# Recognizing the Edge of a NusG Family Protein: A Helical Minibinder, Substitution by Substitution

The target is a transcription termination/antitermination NusG family protein from *Brevibacillus*, possibly a single domain of it. Proteins of this family associate with RNA polymerase and influence how transcription proceeds.

Target sequence: MYVKNFLKGIITLKWYALYVRSGGEEIVKDHLNYHFDKQTLYALIPKRKVPEKKNGVIFHNIKILSPGYVLIKTDMTSSIFYKIKEIPNLYKFVNIGPI

The surface covered by the binder has three characters. Its center is greasy and aromatic, built from strand residues W15, Y16, Y69 and L71, with L44 close by. To one side lies a basic strip, K47, R48 and K49, bordered by I62 and the loop residues P46 and L65. To the other side is the C-terminal loop, where V94, N95, G97 and I99 offer a mixture of nonpolar surface and exposed backbone. K14 adds another positive charge beside W15.

The binder is an 82-residue helical minibinder.

Starting design: ELQALFDEVMEDYEEELAYQQENAPESYEEARQLKALYIILYALVAQEEFNEQNGEPPFSEETIQELRQRHEEVRRRRRERQ

Predicted structure:
Amino acid sequence: MYVKNFLKGIITLKWYALYVRSGGEEIVKDHLNYHFDKQTLYALIPKRKVPEKKNGVIFHNIKILSPGYVLIKTDMTSSIFYKIKEIPNLYKFVNIGPI
Amino acid sequence: ELQALFDEVMEDYEEELAYQQENAPESYEEARQLKALYIILYALVAQEEFNEQNGEPPFSEETIQELRQRHEEVRRRRRERQ
Repeated sequence: MYVKNFLKGIITLKWYALYVRSGGEEIVKDHLNYHFDKQTLYALIPKRKVPEKKNGVIFHNIKILSPGYVLIKTDMTSSIFYKIKEIPNLYKFVNIGPI
Repeated sequence: ELQALFDEVMEDYEEELAYQQENAPESYEEARQLKALYIILYALVAQEEFNEQNGEPPFSEETIQELRQRHEEVRRRRRERQ
């Protein structure tokens, strides 16, 4: 199967959003990384820096931007799709199947 | 660029929600795709700002073009629906 194609065929890596249990984002990401190498599927939990003031000191915390979502970039196949569906704490694919 | 695409998708998604409410169409495919694009772009725009603050490069042109092509397909379907 194609992982990358430079000449005549294109493997189309697409972004998908997974709706997951809030607080379970790291668990879902860990399962994804266990089952797939990064060349097959890349997983991202979106983050942002949030300035916070504590005892008069300003520092920057890293926070999950979108609780309940994990993004993936992959060439979605039936095999990948069904393996992902088995992951605990995952509710659904946002852009695949029924809403 | 991702921010401009996100703004376009956000506006289209709001319009599609109003269309769904008013017309109750049988298909939700356009709304589903716009919702997905909205969620993805919201996250990627913010992550690109985070990456920039940490000296990381912006997302590739392939990512931008993939998402733009998906958005244009949704726009095409919405035009044909009329």

Its second helix supplied most of the interface. R32 and A36 met the C-terminal loop, I39, I40 and L44 covered the nonpolar center, and Q47, F50 and N54 ran along the basic strip. The third helix added T63, E66 and R70 around K14 and W15. Each trial below placed one substitution on the current lead, the best design up to that point. Every structure and every outcome described here was computed, not measured, so all statements about binding are predictions.

## 1. F59Y

F59 sat in the loop before the binder's third helix, where its ring rested against the target's W15. The substitution F59Y kept the aromatic ring and added a hydroxyl group.

Grafting F59Y onto the current lead was predicted to leave its grip on the target unchanged, and the lead stayed as it was. Y59 made only slight contact with the target's W15 and L44. Since the weaker contact carried no predicted penalty, this loop position probably contributed little to binding.

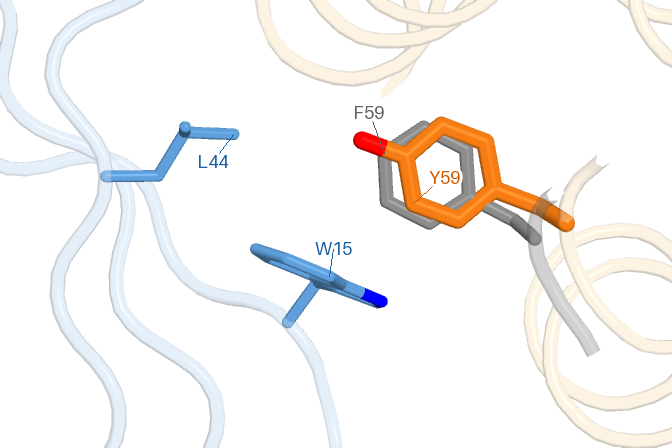
Close-up of F59Y with the target's W15 and L44; the old side chain is gray, the new one orange and the target's residues blue. The close-ups each come from a single predicted structure, whose polar contacts are dashed; the text follows the consensus of the predictions, so the two can differ.

## 2. E66K

E66, on the binder's third helix, lay against the target's K14, a pairing of opposite charges. E66K replaced the acid with a base.

The complex between the target and the E66K variant was predicted to bind far less tightly than the current lead, which was retained. The model no longer settled on a dependable placement of the binder, so no new contacts can be read from it. The likely reason is charge: a lysine here would face the target's own lysine, turning attraction into repulsion.

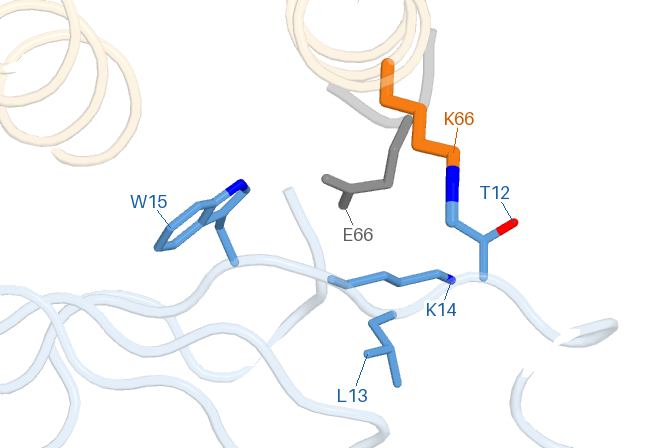
Close-up of E66K with the target's T12, L13, K14 and W15.

## 3. N54Y

N54, toward the end of the binder's second helix, formed a hydrogen bond with the target's K49 on the basic strip. N54Y exchanged a compact amide for a large aromatic phenol.

With N54Y, predicted binding came out far weaker than for the current lead, which remained in place. The variant had no reliable modelled pose. Tyrosine is much bulkier than asparagine and lacks its amide, so lost hydrogen bonding, crowding or both could account for the drop; this trial alone could not separate them.

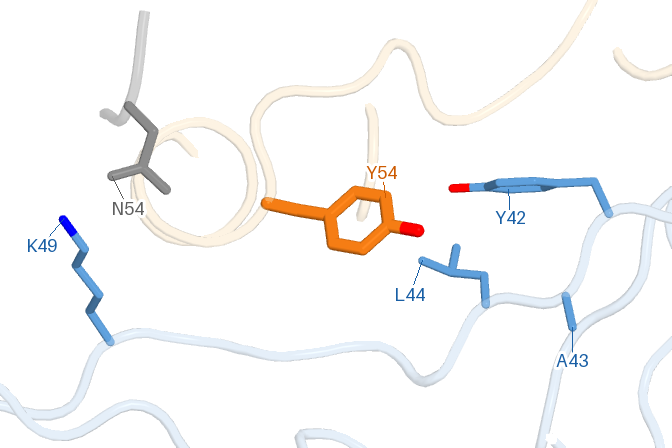
Close-up of N54Y, with the variant laid onto the earlier design's pose, and the target's Y42, A43, L44 and K49.

## 4. A46V

A46, midway along the binder's second helix, placed its small methyl group against the target's L65. A46V made this side chain larger and branched while keeping it nonpolar.

Predicted binding to the target after A46V was unchanged, tentatively, and the lead was not replaced. V46 leaned on the target's R48 instead of L65. One modest nonpolar contact had apparently been traded for another, which would fit the even result.

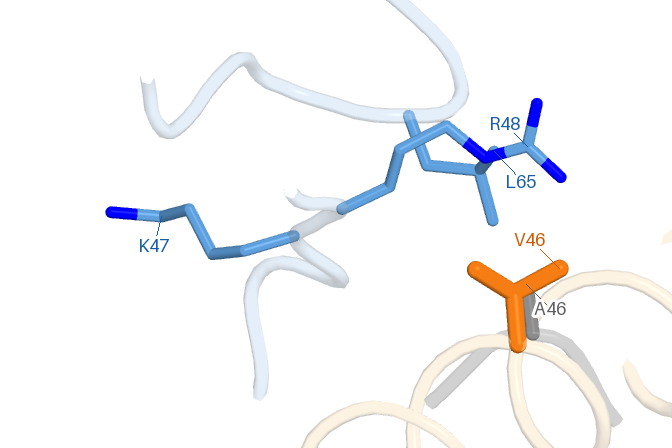
Close-up of A46V with the target's K47, R48 and L65.

## 5. Q33K

Q33, near the start of the binder's second helix, only grazed the target's N95 in the C-terminal loop. Q33K replaced a neutral amide with a longer, positively charged side chain.

Grafting Q33K onto the current lead was predicted to leave its hold on the target unaltered, so the lead stood. K33 grazed N95 much as glutamine had. With so little contact before or after, the new charge probably had little to act on.

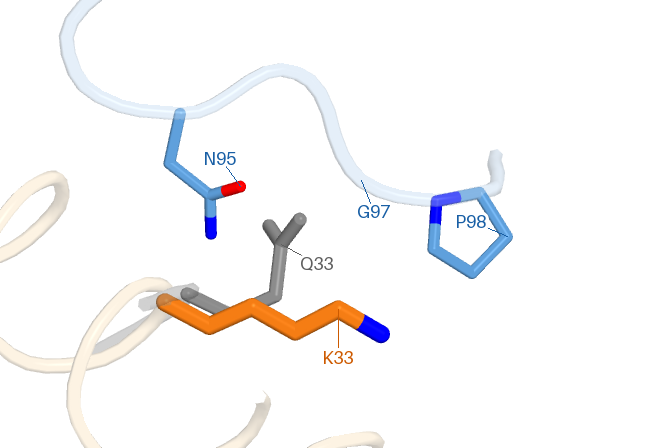
Close-up of Q33K with the target's N95, G97 and P98.

## 6. L44Y

L44 lay in the middle of the binder's second helix, pressed against the target's W15 and L71 at the nonpolar center. L44Y put a larger ring, tipped with a polar hydroxyl, in that place.

The complex between the target and the L44Y variant was expected to bind far less tightly than the current lead, which was kept. No trustworthy arrangement emerged from the modelling. Tyrosine's extra size and its polar end were probably poorly suited to a spot that leucine had filled with purely nonpolar surface.

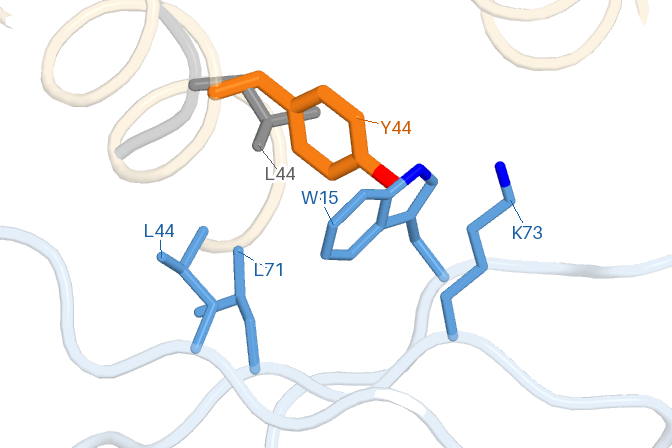
Close-up of L44Y, with the variant laid onto the earlier design's pose, and the target's W15, L44, L71 and K73.

## 7. A36I

A36, one of the smallest side chains on the binder's second helix, touched the target's N95. A36I introduced a much larger, branched nonpolar group.

With A36I, predicted binding came out weaker than for the current lead, which was unchanged. The modelled pose was too uncertain to supply contacts. Bulk is the simplest explanation: the helix may have lain too close to the C-terminal loop to accommodate isoleucine.

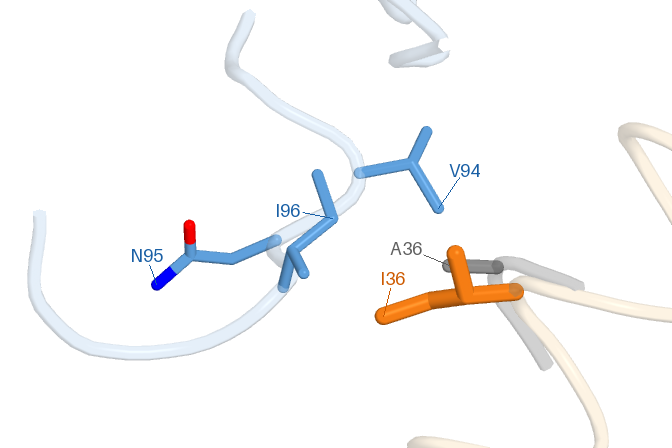
Close-up of A36I with the target's V94, N95 and I96.

## 8. A36F

The same alanine, A36, still touching the target's N95, was the site of A36F. Here the methyl group gave way to a full aromatic ring.

Predicted binding to the target after A36F was reduced, tentatively, leaving the lead in place. Again the model offered no firm pose. An aromatic ring fared no better than an aliphatic branch, which is consistent with a limit on size at this position.

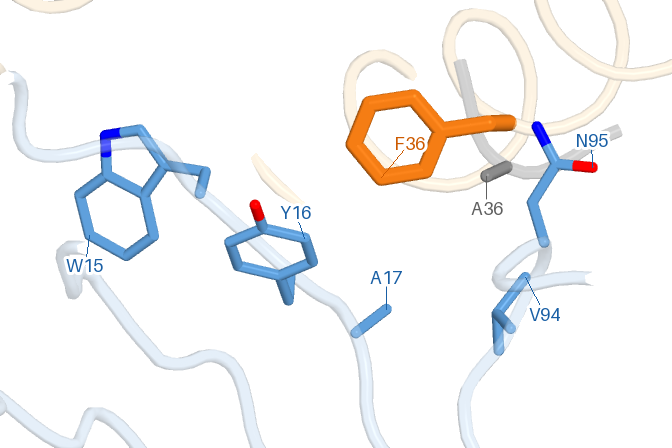
Close-up of A36F with the target's W15, Y16, A17, V94 and N95.

## 9. L44V

L44 came up again, with its contacts to the target's W15 and L71 intact in the lead. L44V preserved the nonpolar character but shortened the side chain.

Grafting L44V onto the current lead was predicted to loosen its grip on the target, and the lead was retained. V44 made only a light contact with L71 and none of note with W15. The shorter side chain probably no longer reached far enough to cover the tryptophan.

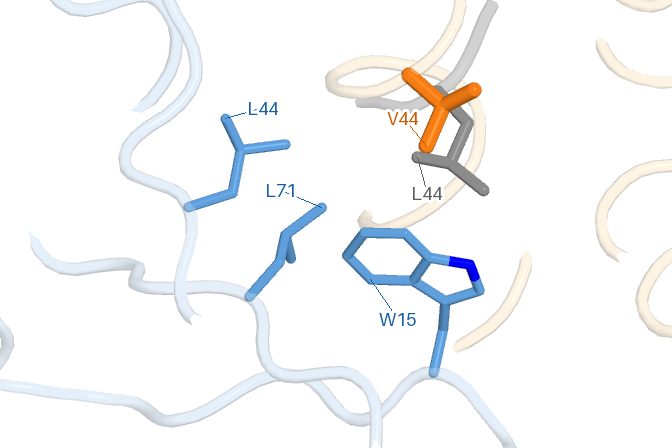
Close-up of L44V with the target's W15, L44 and L71.

## 10. R70Q

R70, on the binder's third helix, used its side chain to hydrogen-bond with the backbone of the target's W15. R70Q replaced this long, charged group with a shorter, neutral amide.

The complex between the target and the R70Q variant was predicted to bind more tightly than the current lead, so R70Q was carried forward. Q70 kept the hydrogen bond to the W15 backbone and also lay against K14 and W15. Elsewhere, R32 gained contacts with I96 and G97, and Q33 formed a hydrogen bond to the backbone of N95, while A43, F59 and T63 each lost a contact. Removing a positive charge beside K14 probably helped, since glutamine could still hydrogen-bond.

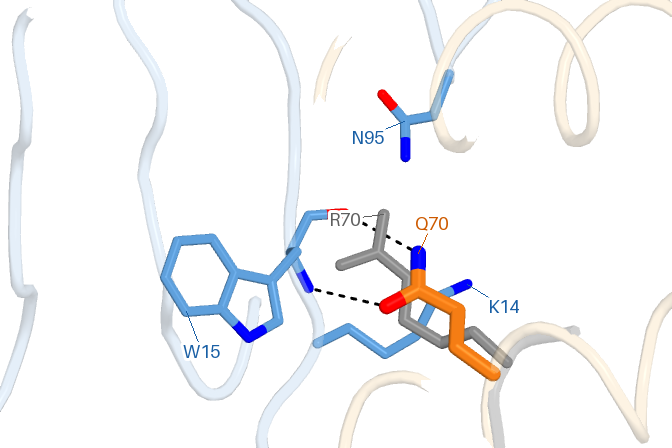
Close-up of R70Q, with the old binder laid onto the new pose, and the target's K14, W15 and N95.

## 11. I40L

I40, on the binder's second helix, covered the target's W15, Y16 and L71 in the new lead. I40L kept the same atoms in number and kind but moved the branch point farther from the backbone.

With I40L, predicted binding came out weaker than for the current lead, which stayed. L40 still met W15 and L71 but lost Y16, and the neighboring L44 lost its contact with W15. As the two side chains are equally nonpolar, the difference was probably one of shape.

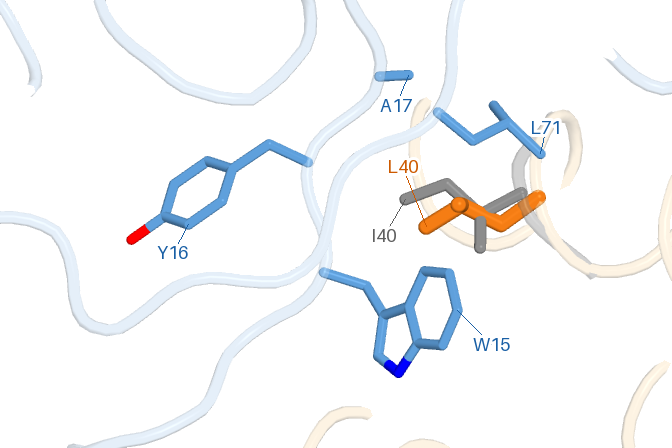
Close-up of I40L with the target's W15, Y16, A17 and L71.

## 12. A46G

A46, still resting on the target's L65, returned in A46G, which removed the side chain's only carbon.

Predicted binding to the target after A46G was much improved, tentatively, and the substitution joined the lead. G46 itself only skimmed K47 and L65, while Q53, farther along the helix, gained a contact with K49. The smaller residue may have allowed a closer approach, but valine had been tolerated here, and these contacts do not fully explain so large a gain. Glycine also tends to make helices more flexible, a cost to remember.

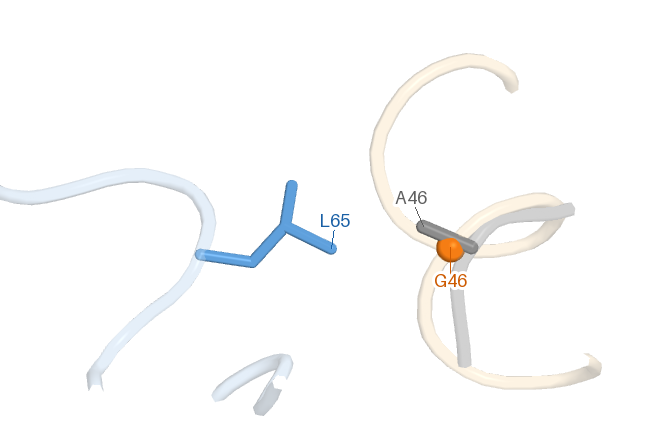
Close-up of A46G with the target's L65.

## 13. T63I

T63, at the binder's third helix, lay against the target's W15. T63I replaced its hydroxyl group with additional hydrocarbon.

Grafting T63I onto the current lead was predicted to weaken its hold on the target, and the lead remained. I63 still covered W15, but R32 lost its contact with I96 and Q53 lost its contact with K49. The local contacts do not explain the decline; the distant losses suggest a small shift in how the binder sat.

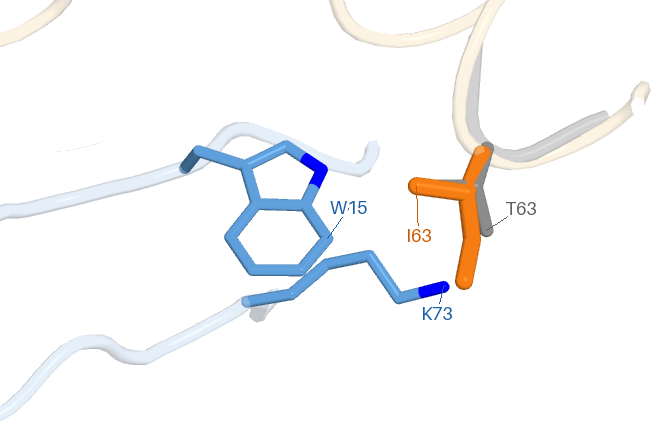
Close-up of T63I with the target's W15 and K73.

## 14. A43G

A43, on the binder's second helix, touched the target's P46. A43G stripped away its methyl group, placing a second glycine close to G46.

The complex between the target and the A43G variant was predicted to bind more tightly than the current lead, and A43G was carried forward. G43 made only faint contact with P46, L65, S66 and L71. I39 gained a contact with A17, although Q53 lost K49. Less bulk at position 43 may have let the helix settle closer to the strands, with I39 benefiting.

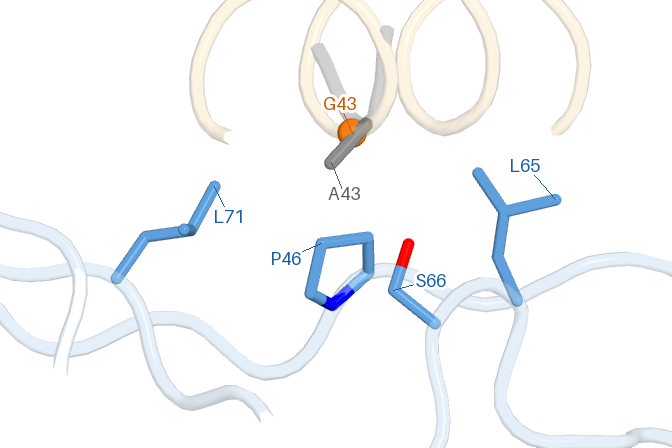
Close-up of A43G with the target's P46, L65, S66 and L71.

## 15. A36V

A36 now touched both V94 and N95 of the target. A36V added a smaller branched group than the isoleucine tried earlier.

With A36V, predicted binding came out weaker than for the current lead, which was kept. V36 retained V94 and N95, but R32 lost N95 and I96, and K35 lost V94. Even this modest increase in size probably pushed neighboring residues out of position.

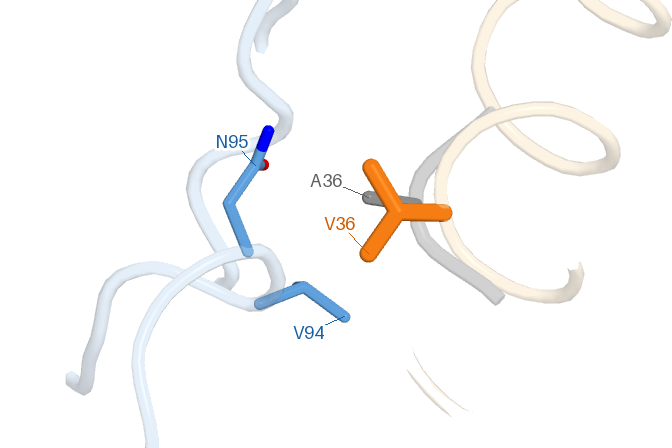
Close-up of A36V with the target's V94 and N95.

## 16. N54V

N54 still held its hydrogen bond with the target's K49. N54V substituted a nonpolar side chain of roughly similar size.

Predicted binding to the target after N54V was greatly reduced, tentatively, so the lead did not change. The model gave no confident placement. Because valine is not bulky like tyrosine, this result points more directly to the missing hydrogen bond.

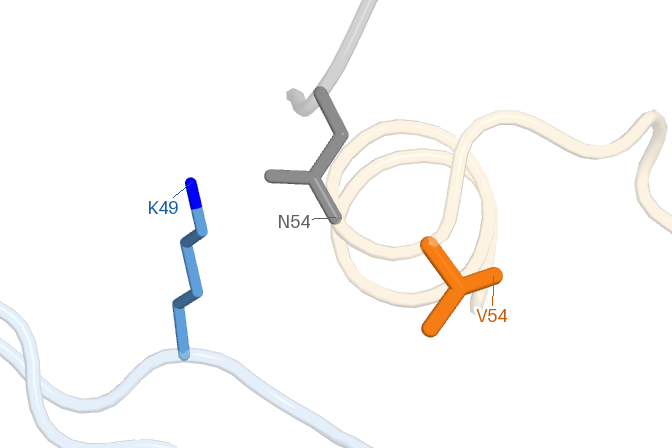
Close-up of N54V, with the variant laid onto the earlier design's pose, and the target's K49.

## 17. Q70L

Q70 touched the target's K14 and W15 and hydrogen-bonded to the backbone of W15. Q70L kept a similar length but removed the amide.

Grafting Q70L onto the current lead was predicted to loosen its grip on the target, and the lead was retained. L70 held no steady contact with the target. Leucine cannot replace the hydrogen bond, which probably mattered more here than added nonpolar surface.

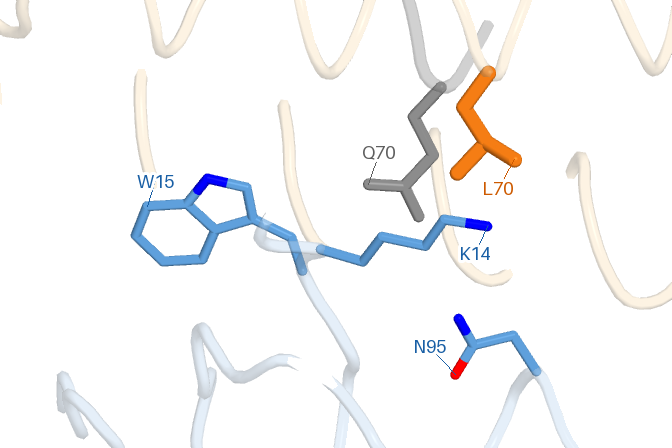
Close-up of Q70L with the target's K14, W15 and N95.

## The final design

The overall best was the lead carrying R70Q, A46G and A43G, predicted to bind far better than the starting design, with a confidently modelled interface.

Final design: ELQALFDEVMEDYEEELAYQQENAPESYEEARQLKALYIILYGLVGQEEFNEQNGEPPFSEETIQELRQQHEEVRRRRRERQ

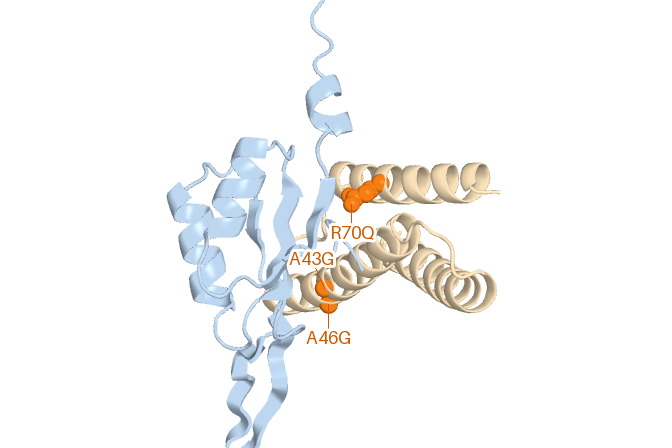
The whole final complex, with the target in pale blue, the binder in pale orange and the side chains that differ from the start as orange spheres.

## What this target wants from a binder

The predictions favor a helix laid closely across the nonpolar center. Position 44 wants leucine: valine fell short and tyrosine fared far worse. Position 40 favored isoleucine over leucine, so shape counts as well as greasiness. I39 also covers this center, against A17, Y69 and V94, though it was never varied.

Where the helix runs close to the target, small residues are favored. Position 36 wants alanine, since valine, isoleucine and phenylalanine all lowered predicted binding. Glycine was favored at 43 and 46, but valine at 46 was neutral in the starting design, so the lesson there is less a strict size limit than a benefit from glycine whose cause remains partly open.

The basic strip and K14 reward polarity and suitable charge. Position 54 wants asparagine, which bonds with K49. Position 66 wants an acid; in the final model, E66 forms a salt bridge with K73. Position 70 favors neutral, hydrogen-bonding glutamine over both arginine and leucine. Threonine was preferred to isoleucine at 63, for reasons the contacts leave unclear.

At the C-terminal loop, R32 reaches the backbone of G97 and surrounding residues, a role suggested by the model but not tested by substitution. Positions 33 and 59 tolerated change in the starting design; Q33 later gained a hydrogen bond, so that tolerance may not persist. What to avoid, on these predictions, is bulk at 36, positive charge at 66, and the loss of hydrogen-bonding groups at 54 and 70.